# An antibody Fv against a bacterial VHL-like beta domain

A glutamate on a long loop of the target sat between two light-chain hydroxyl groups in the starting model, with a patch of aromatic rings nearby. The target was a von Hippel-Lindau disease tumour suppressor beta domain-containing protein from Alcaligenaceae, possibly just one domain of it, and the binder was an antibody Fv.

Target sequence: MKRSLPVLPCEHEASLASIESHTPTEVTFLNDSDERVTVYWLGFDGNRVKYMDLAAGGSYRQQTYLSHPWVVAGANDRCLGLYLPRATRGVAVVGSPATR

Starting design: VH: EVQLLESGPELVRLGASVKVSCKASGYSFDNYLMYWVKQSHGKSLEWIGYIYELFDLLSYNQKFKGKATLTVDKSSSTAFMHLNSLTSEDSAVYYCARTRGSRALKQLQEYWGQGTSVTVSS VL: DIVMTQAAPSVPVTPGESVSISCRSSKSLVGPFETMSAYWFLQRPGQSPQLLIYRTSKRFSGVPDRFSGSGSGTAFTLRISKVEAEDVGVYYCMQASEEPYTFGGGTKLDVK

All structures and binding outcomes here were computed, and none was checked by experiment. Antibody residues carry H: or L: for the heavy or light chain and are numbered sequentially along each, while target residues have no prefix. Each step modified the reference, meaning the best design up to that point, and its changes were discarded unless they improved on it.

## CDR-H2 around Ser67

The first step put arginine in place of H:Tyr52, whose ring lay against Ile19 and Ser67. This design was predicted to underperform the reference. No reliable pose emerged, so there were no new contacts to read, but a flexible, charged chain was probably a poor substitute for a ring beside isoleucine.

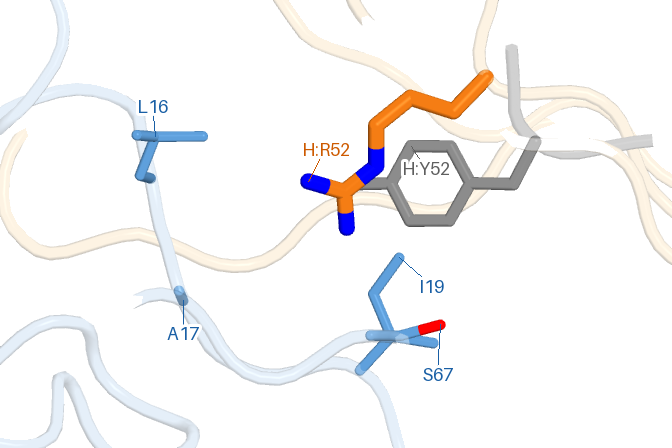
Arginine in place of H:Tyr52 near Ile19 and Ser67, with the old side chain gray, the new one orange and target residues blue. Dashes in these pictures mark polar contacts in a single prediction; the text counts only contacts that most of the models share.

Next came aspartate in place of H:Leu57, which touched Leu66. Predicted binding moved upward, and this became the reference. The aspartate still reached Leu66 and added a hydrogen bond to Ser67, a plausible source of the gain that leucine's side chain could not supply.

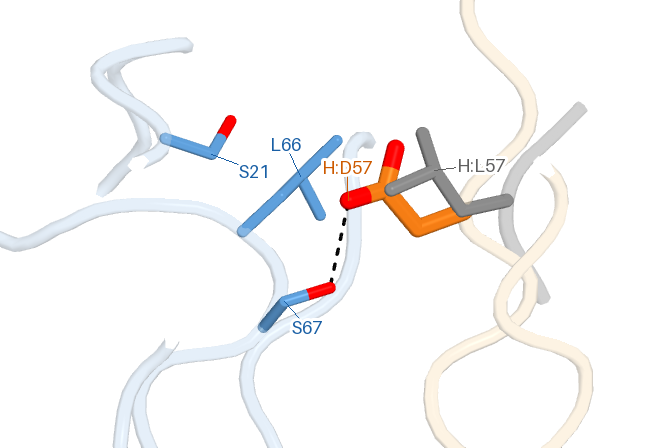
Aspartate in place of H:Leu57, with Leu66 and Ser67.

## The light chain at Phe44

Step three tried tyrosine in place of L:Arg55, which in the current reference formed a salt bridge with Glu20 and rested on Phe44. The model suggested lower affinity than before. Tyrosine kept the Phe44 contact, but the salt bridge disappeared, as did the hydrogen bond from L:Tyr39 to Glu20. The glutamate had apparently lost useful partners.

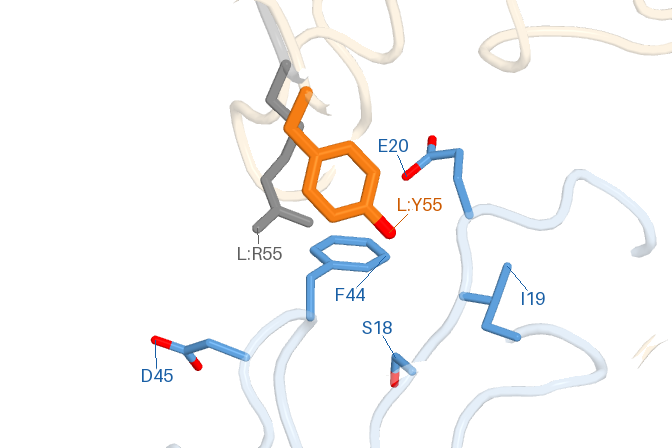
Tyrosine in place of L:Arg55, with Glu20 and Phe44.

Valine then went in place of L:Phe33, which nestled among Trp41, Phe44, Tyr65 and His68. Binding was likely to be much poorer, and the model could not settle on a pose. Valine is hydrophobic too, but presumably too short to fill this aromatic pocket.

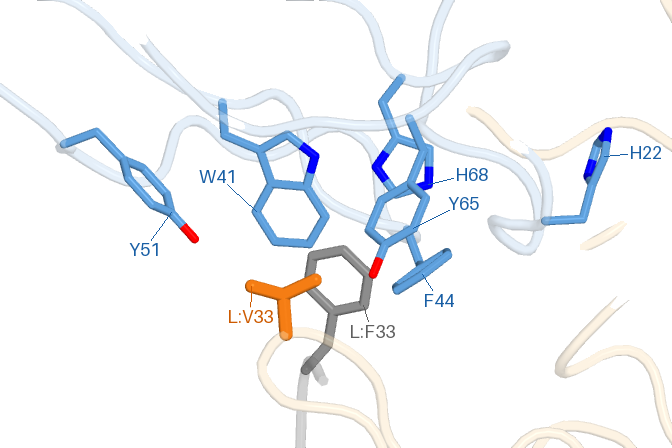
Valine in place of L:Phe33, with Trp41, Phe44, Tyr65 and His68.

## Along the stretch from Ser15 to Thr23

Step five combined proline in place of H:Asn31, which hydrogen-bonded to the Ser15 backbone, with leucine in place of L:Glu99, which grazed Thr23. The pair was predicted to outperform the reference by a wide margin, and both were carried forward.

The contacts did not explain why. Proline made no lasting contact, leucine still only brushed Thr23, and H:Ser102 and H:Ala104 lost their packing against Ser15 and Ala14, respectively. Proline may have stiffened its loop, or shedding a negative charge may have helped, but neither change was tested alone.

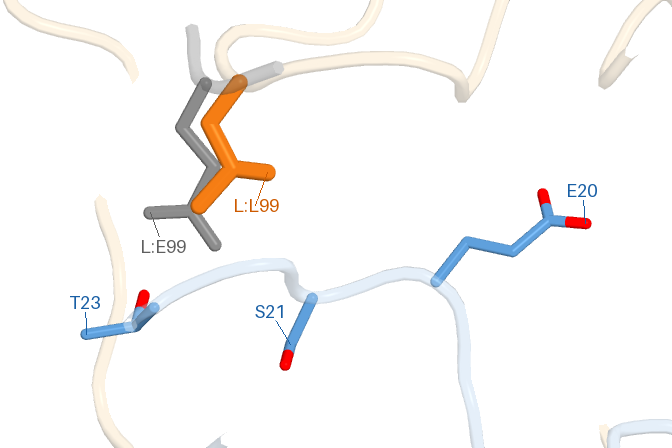
Leucine in place of L:Glu99, with Glu20, Ser21 and Thr23.

The next change was valine in place of H:Gly101, which skimmed Ser15, Leu16 and Ala17. Predicted binding went sharply downward. Valine pressed against Ala17 and Asp45 and hydrogen bonds appeared elsewhere, while H:Phe29 left His12. CDR-H3 may have needed glycine's small size or backbone freedom here.

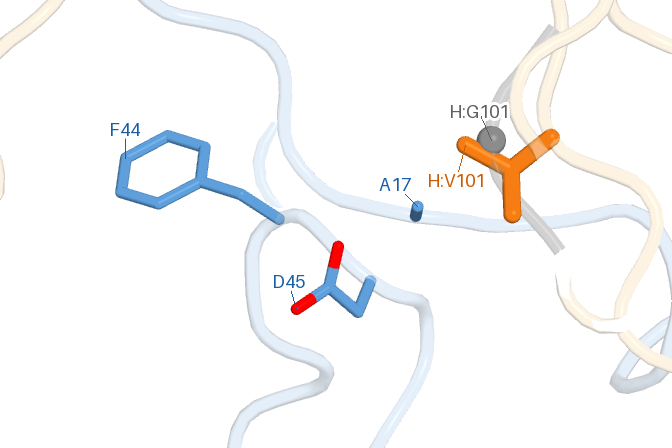
Valine in place of H:Gly101, with Ala17, Phe44 and Asp45.

## The aromatic pocket, Ile19 and Glu20

Step seven placed aspartate in place of L:Phe33, the pocket's occupant, and arginine in place of L:Ala96, which sat against Glu20. The model put affinity far lower than before. Aspartate touched Trp41 and Phe44 but missed Tyr65 and His68, and arginine met Glu20 without forming a salt bridge. Losing the ring was a likely cause, given the valine result, though arginine may have contributed.

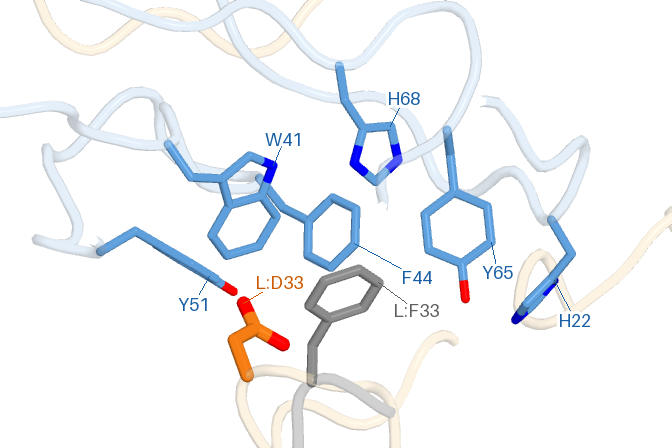
Aspartate in place of L:Phe33, with Trp41, Phe44, Tyr65 and His68.

Two conservative changes followed: isoleucine in place of H:Leu33, which contacted Ile19, and phenylalanine in place of H:Tyr50, which had no consistent target contact at this stage. Binding was expected to be much poorer. Isoleucine still met Ile19 and phenylalanine stayed clear of the target, leaving the drop unexplained and the responsibility unassigned.

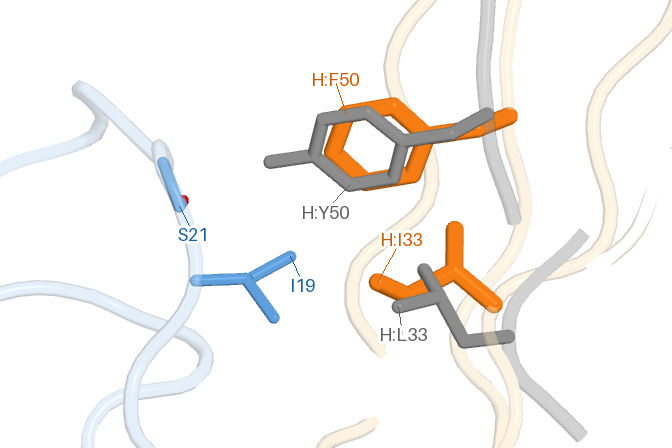
Phenylalanine in place of H:Tyr50 and isoleucine in place of H:Leu33, with Ile19 and Ser21.

Step nine paired serine in place of L:Thr35, which lightly touched Phe44, with asparagine in place of L:Ser37, a hydrogen-bond donor to Glu20. The prediction fell far short of the reference. The new serine lost Phe44, and asparagine lay against Glu20 without bonding to it. Either loss could have mattered.

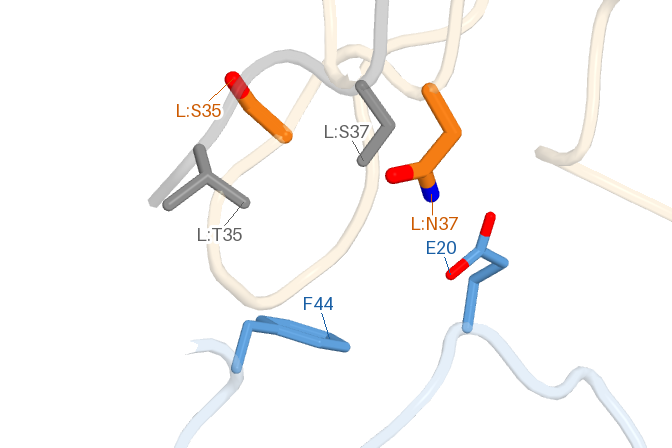
Asparagine in place of L:Ser37 and serine in place of L:Thr35, with Glu20 and Phe44.

Then came glutamate in place of H:Tyr52, the ring on Ile19 and Ser67, together with phenylalanine in place of L:Ser37, the partner of Glu20. Computed binding headed steeply downward. Glutamate only grazed Leu66, Ser67 and Leu84, and neighbouring H:Leu54 lost its hold on Leu84 and Arg86. Phenylalanine touched Glu20, His22 and Phe44 but had no hydroxyl to offer. The added packing seemingly could not cover the combined losses.

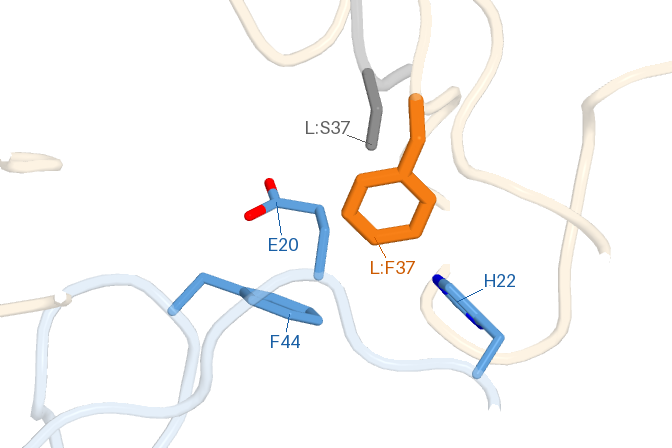
Phenylalanine in place of L:Ser37, with Glu20, His22 and Phe44.

## CDR-H2 and the tip of CDR-H3

Step eleven used serine in place of H:Tyr52, removing the ring from Ile19 and Ser67, and lysine in place of H:Arg103, which rested on Gly46. Modelled affinity ended up much lower. Lysine kept Gly46, whereas serine made no stable contact and H:Phe55 slipped off His68 and Pro85. That cast suspicion on the missing tyrosine without clearing the lysine.

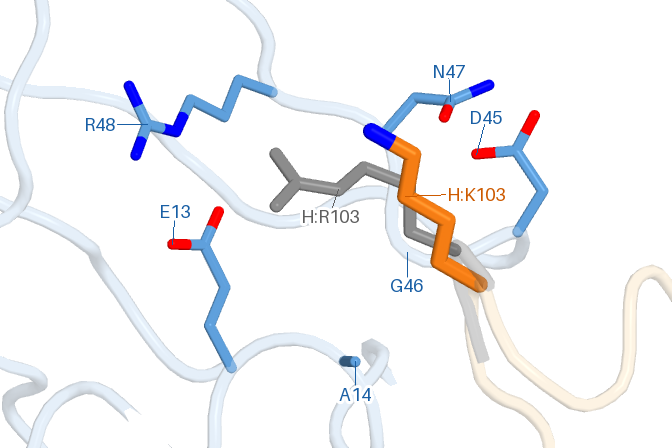
Lysine in place of H:Arg103, with Glu13, Ala14, Gly46 and Asn47.

Asparagine in place of H:Arg103, the Gly46 contact, was then tried alone. Binding was likely to be poorer. Asparagine nevertheless packed against Ala14 and Gly46, bonded to the Gly46 backbone and made main-chain hydrogen bonds with Ala14 and Leu16, while L:Ala96 lost Glu20. Arginine's reach and charge near Glu13 and Asp45 may have been worth more than those bonds.

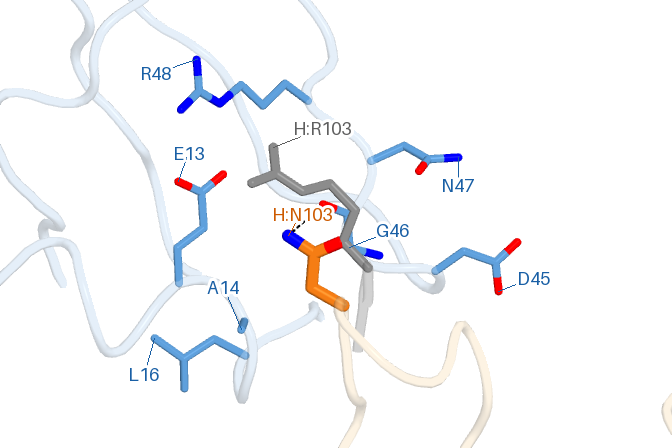
Asparagine in place of H:Arg103, with Ala14, Leu16 and Gly46.

## L:Tyr39 and Glu20

Step thirteen introduced aspartate in place of L:Tyr39, which both packed against Glu20 and hydrogen-bonded to it. This was predicted to underperform the reference severely. Aspartate made no dependable contact, L:Ala96 lost Glu20 and H:Arg103 lost Gly46. A short acid probably could not reach the glutamate and would tend to repel it.

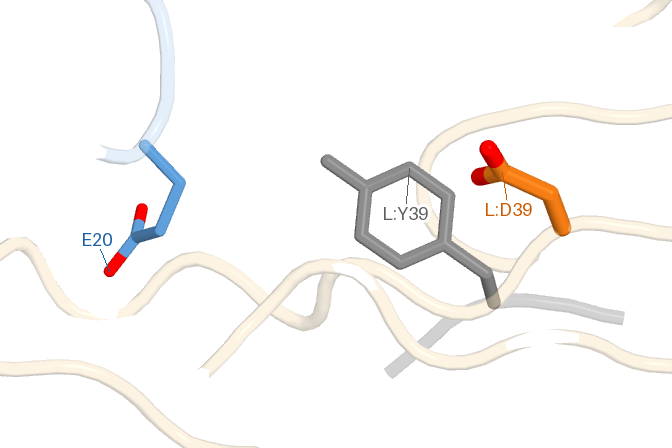
Aspartate in place of L:Tyr39, with Glu20.

Phenylalanine in place of L:Tyr39 removed only the hydroxyl from that same Glu20 partner. The predicted direction was again strongly downward. The ring still lay against Glu20, so the missing hydrogen bond was the likeliest cause. A carboxylate enclosed by an interface is costly when deprived of a donor.

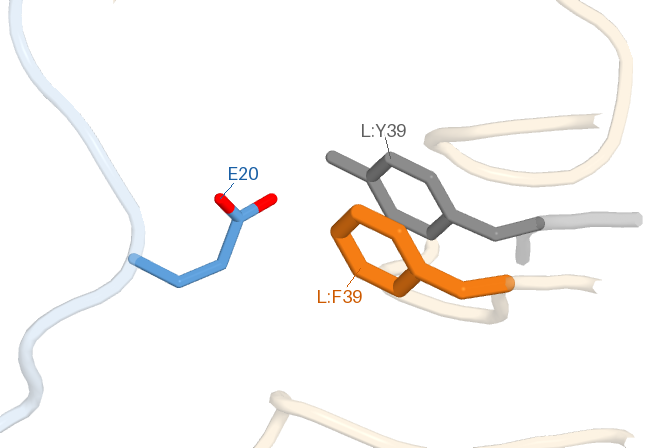
Phenylalanine in place of L:Tyr39, with Glu20.

## CDR-H2 from Pro85 to His22

Step fifteen put tyrosine in place of H:Phe55, which spanned Ser67, His68, Pro69, Leu84 and Pro85. The model suggested higher affinity than before, making this the new reference. Tyrosine retained all those neighbours except Pro69, and L:Arg55 gained a hydrogen bond to the Ile19 backbone. The new hydroxyl had no evident target partner, so a subtle shift in fit may have been responsible.

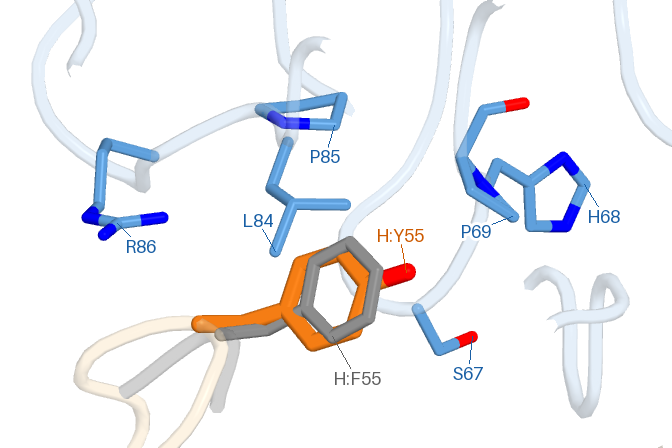
Tyrosine in place of H:Phe55, with Ser67, His68, Pro69, Leu84 and Pro85.

Arginine was next tried in place of H:Tyr50, which by now leaned on His22. Binding was expected to be poorer. Arginine hydrogen-bonded to Ser67 and the Glu20 backbone, and L:Arg55 regained its Glu20 salt bridge. However, H:Tyr55 lost His68, and L:Pro32 lost Ser21 and Tyr65. The polar gains apparently came at the expense of packing.

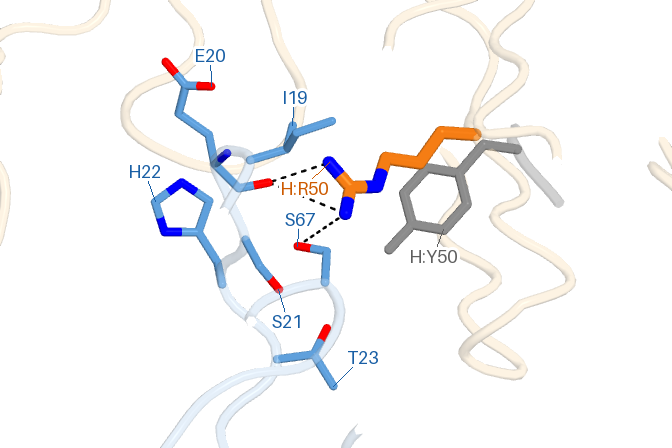
Arginine in place of H:Tyr50, with Glu20, His22 and Ser67.

Threonine in place of H:Tyr50 offered a smaller alternative to the ring against His22. It was predicted to trail the reference by a long way. Threonine made no persistent contact and CDR-H2 rearranged its grip, with H:Tyr52 losing Ile19, H:Leu54 losing Arg86 and H:Tyr55 losing Ser67. The tyrosine may have helped position the whole loop.

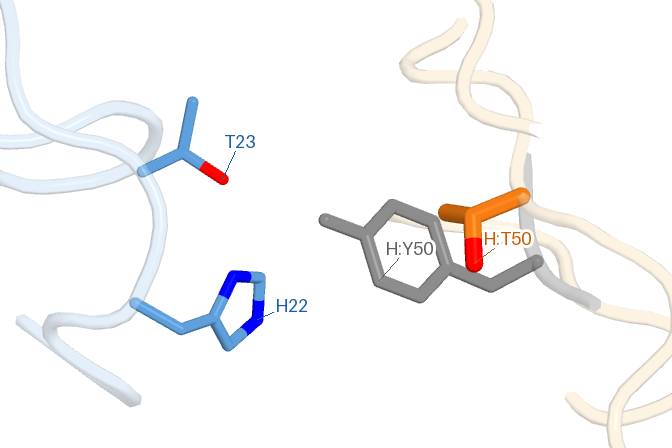
Threonine in place of H:Tyr50, with His22 and Thr23.

## What the target wanted

The best design came from step fifteen and carried H:Pro31, H:Tyr55, H:Asp57 and L:Leu99. It had a confidently modelled interface and was predicted to bind far better than the start.

Final design: VH: EVQLLESGPELVRLGASVKVSCKASGYSFDPYLMYWVKQSHGKSLEWIGYIYELYDDLSYNQKFKGKATLTVDKSSSTAFMHLNSLTSEDSAVYYCARTRGSRALKQLQEYWGQGTSVTVSS VL: DIVMTQAAPSVPVTPGESVSISCRSSKSLVGPFETMSAYWFLQRPGQSPQLLIYRTSKRFSGVPDRFSGSGSGTAFTLRISKVEAEDVGVYYCMQASELPYTFGGGTKLDVK

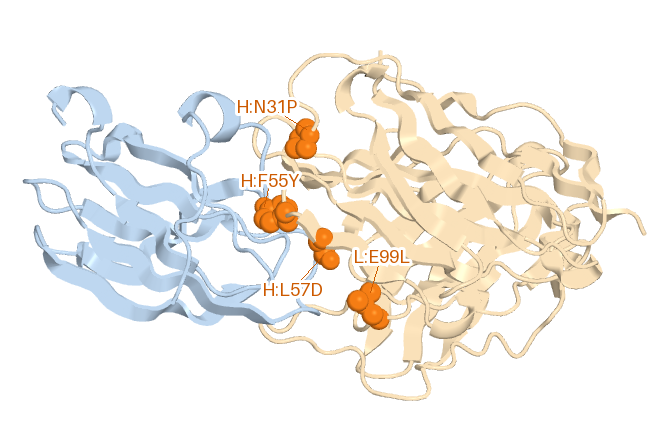
The final complex, with the target pale blue, the binder pale orange and side chains that differ from the start as orange spheres.

The predictions favored hydroxyl donors around Glu20, most clearly L:Tyr39 and probably L:Ser37, with L:Arg55 nearby. They favored a ring at L:Phe33 for the pocket of Trp41, Phe44, Tyr65 and His68. In CDR-H2 they preferred H:Tyr50 by His22, H:Tyr52 on Ile19 and Ser67, and H:Tyr55 across His68, Leu84 and Pro85. H:Asp57 suited the Leu66 edge, although its Ser67 bond was absent from the final model. CDR-H3 did best with H:Gly101 and H:Arg103, its backbone bonded to Ala14. H:Pro31 and L:Leu99 were supported only as a pair.

The changes to avoid, on these predictions, were swapping interface rings for small or charged side chains, taking donors away from Glu20, and adding bulk at H:Gly101. Extra hydrogen bonds did not ensure a better prediction when established packing was lost along the way.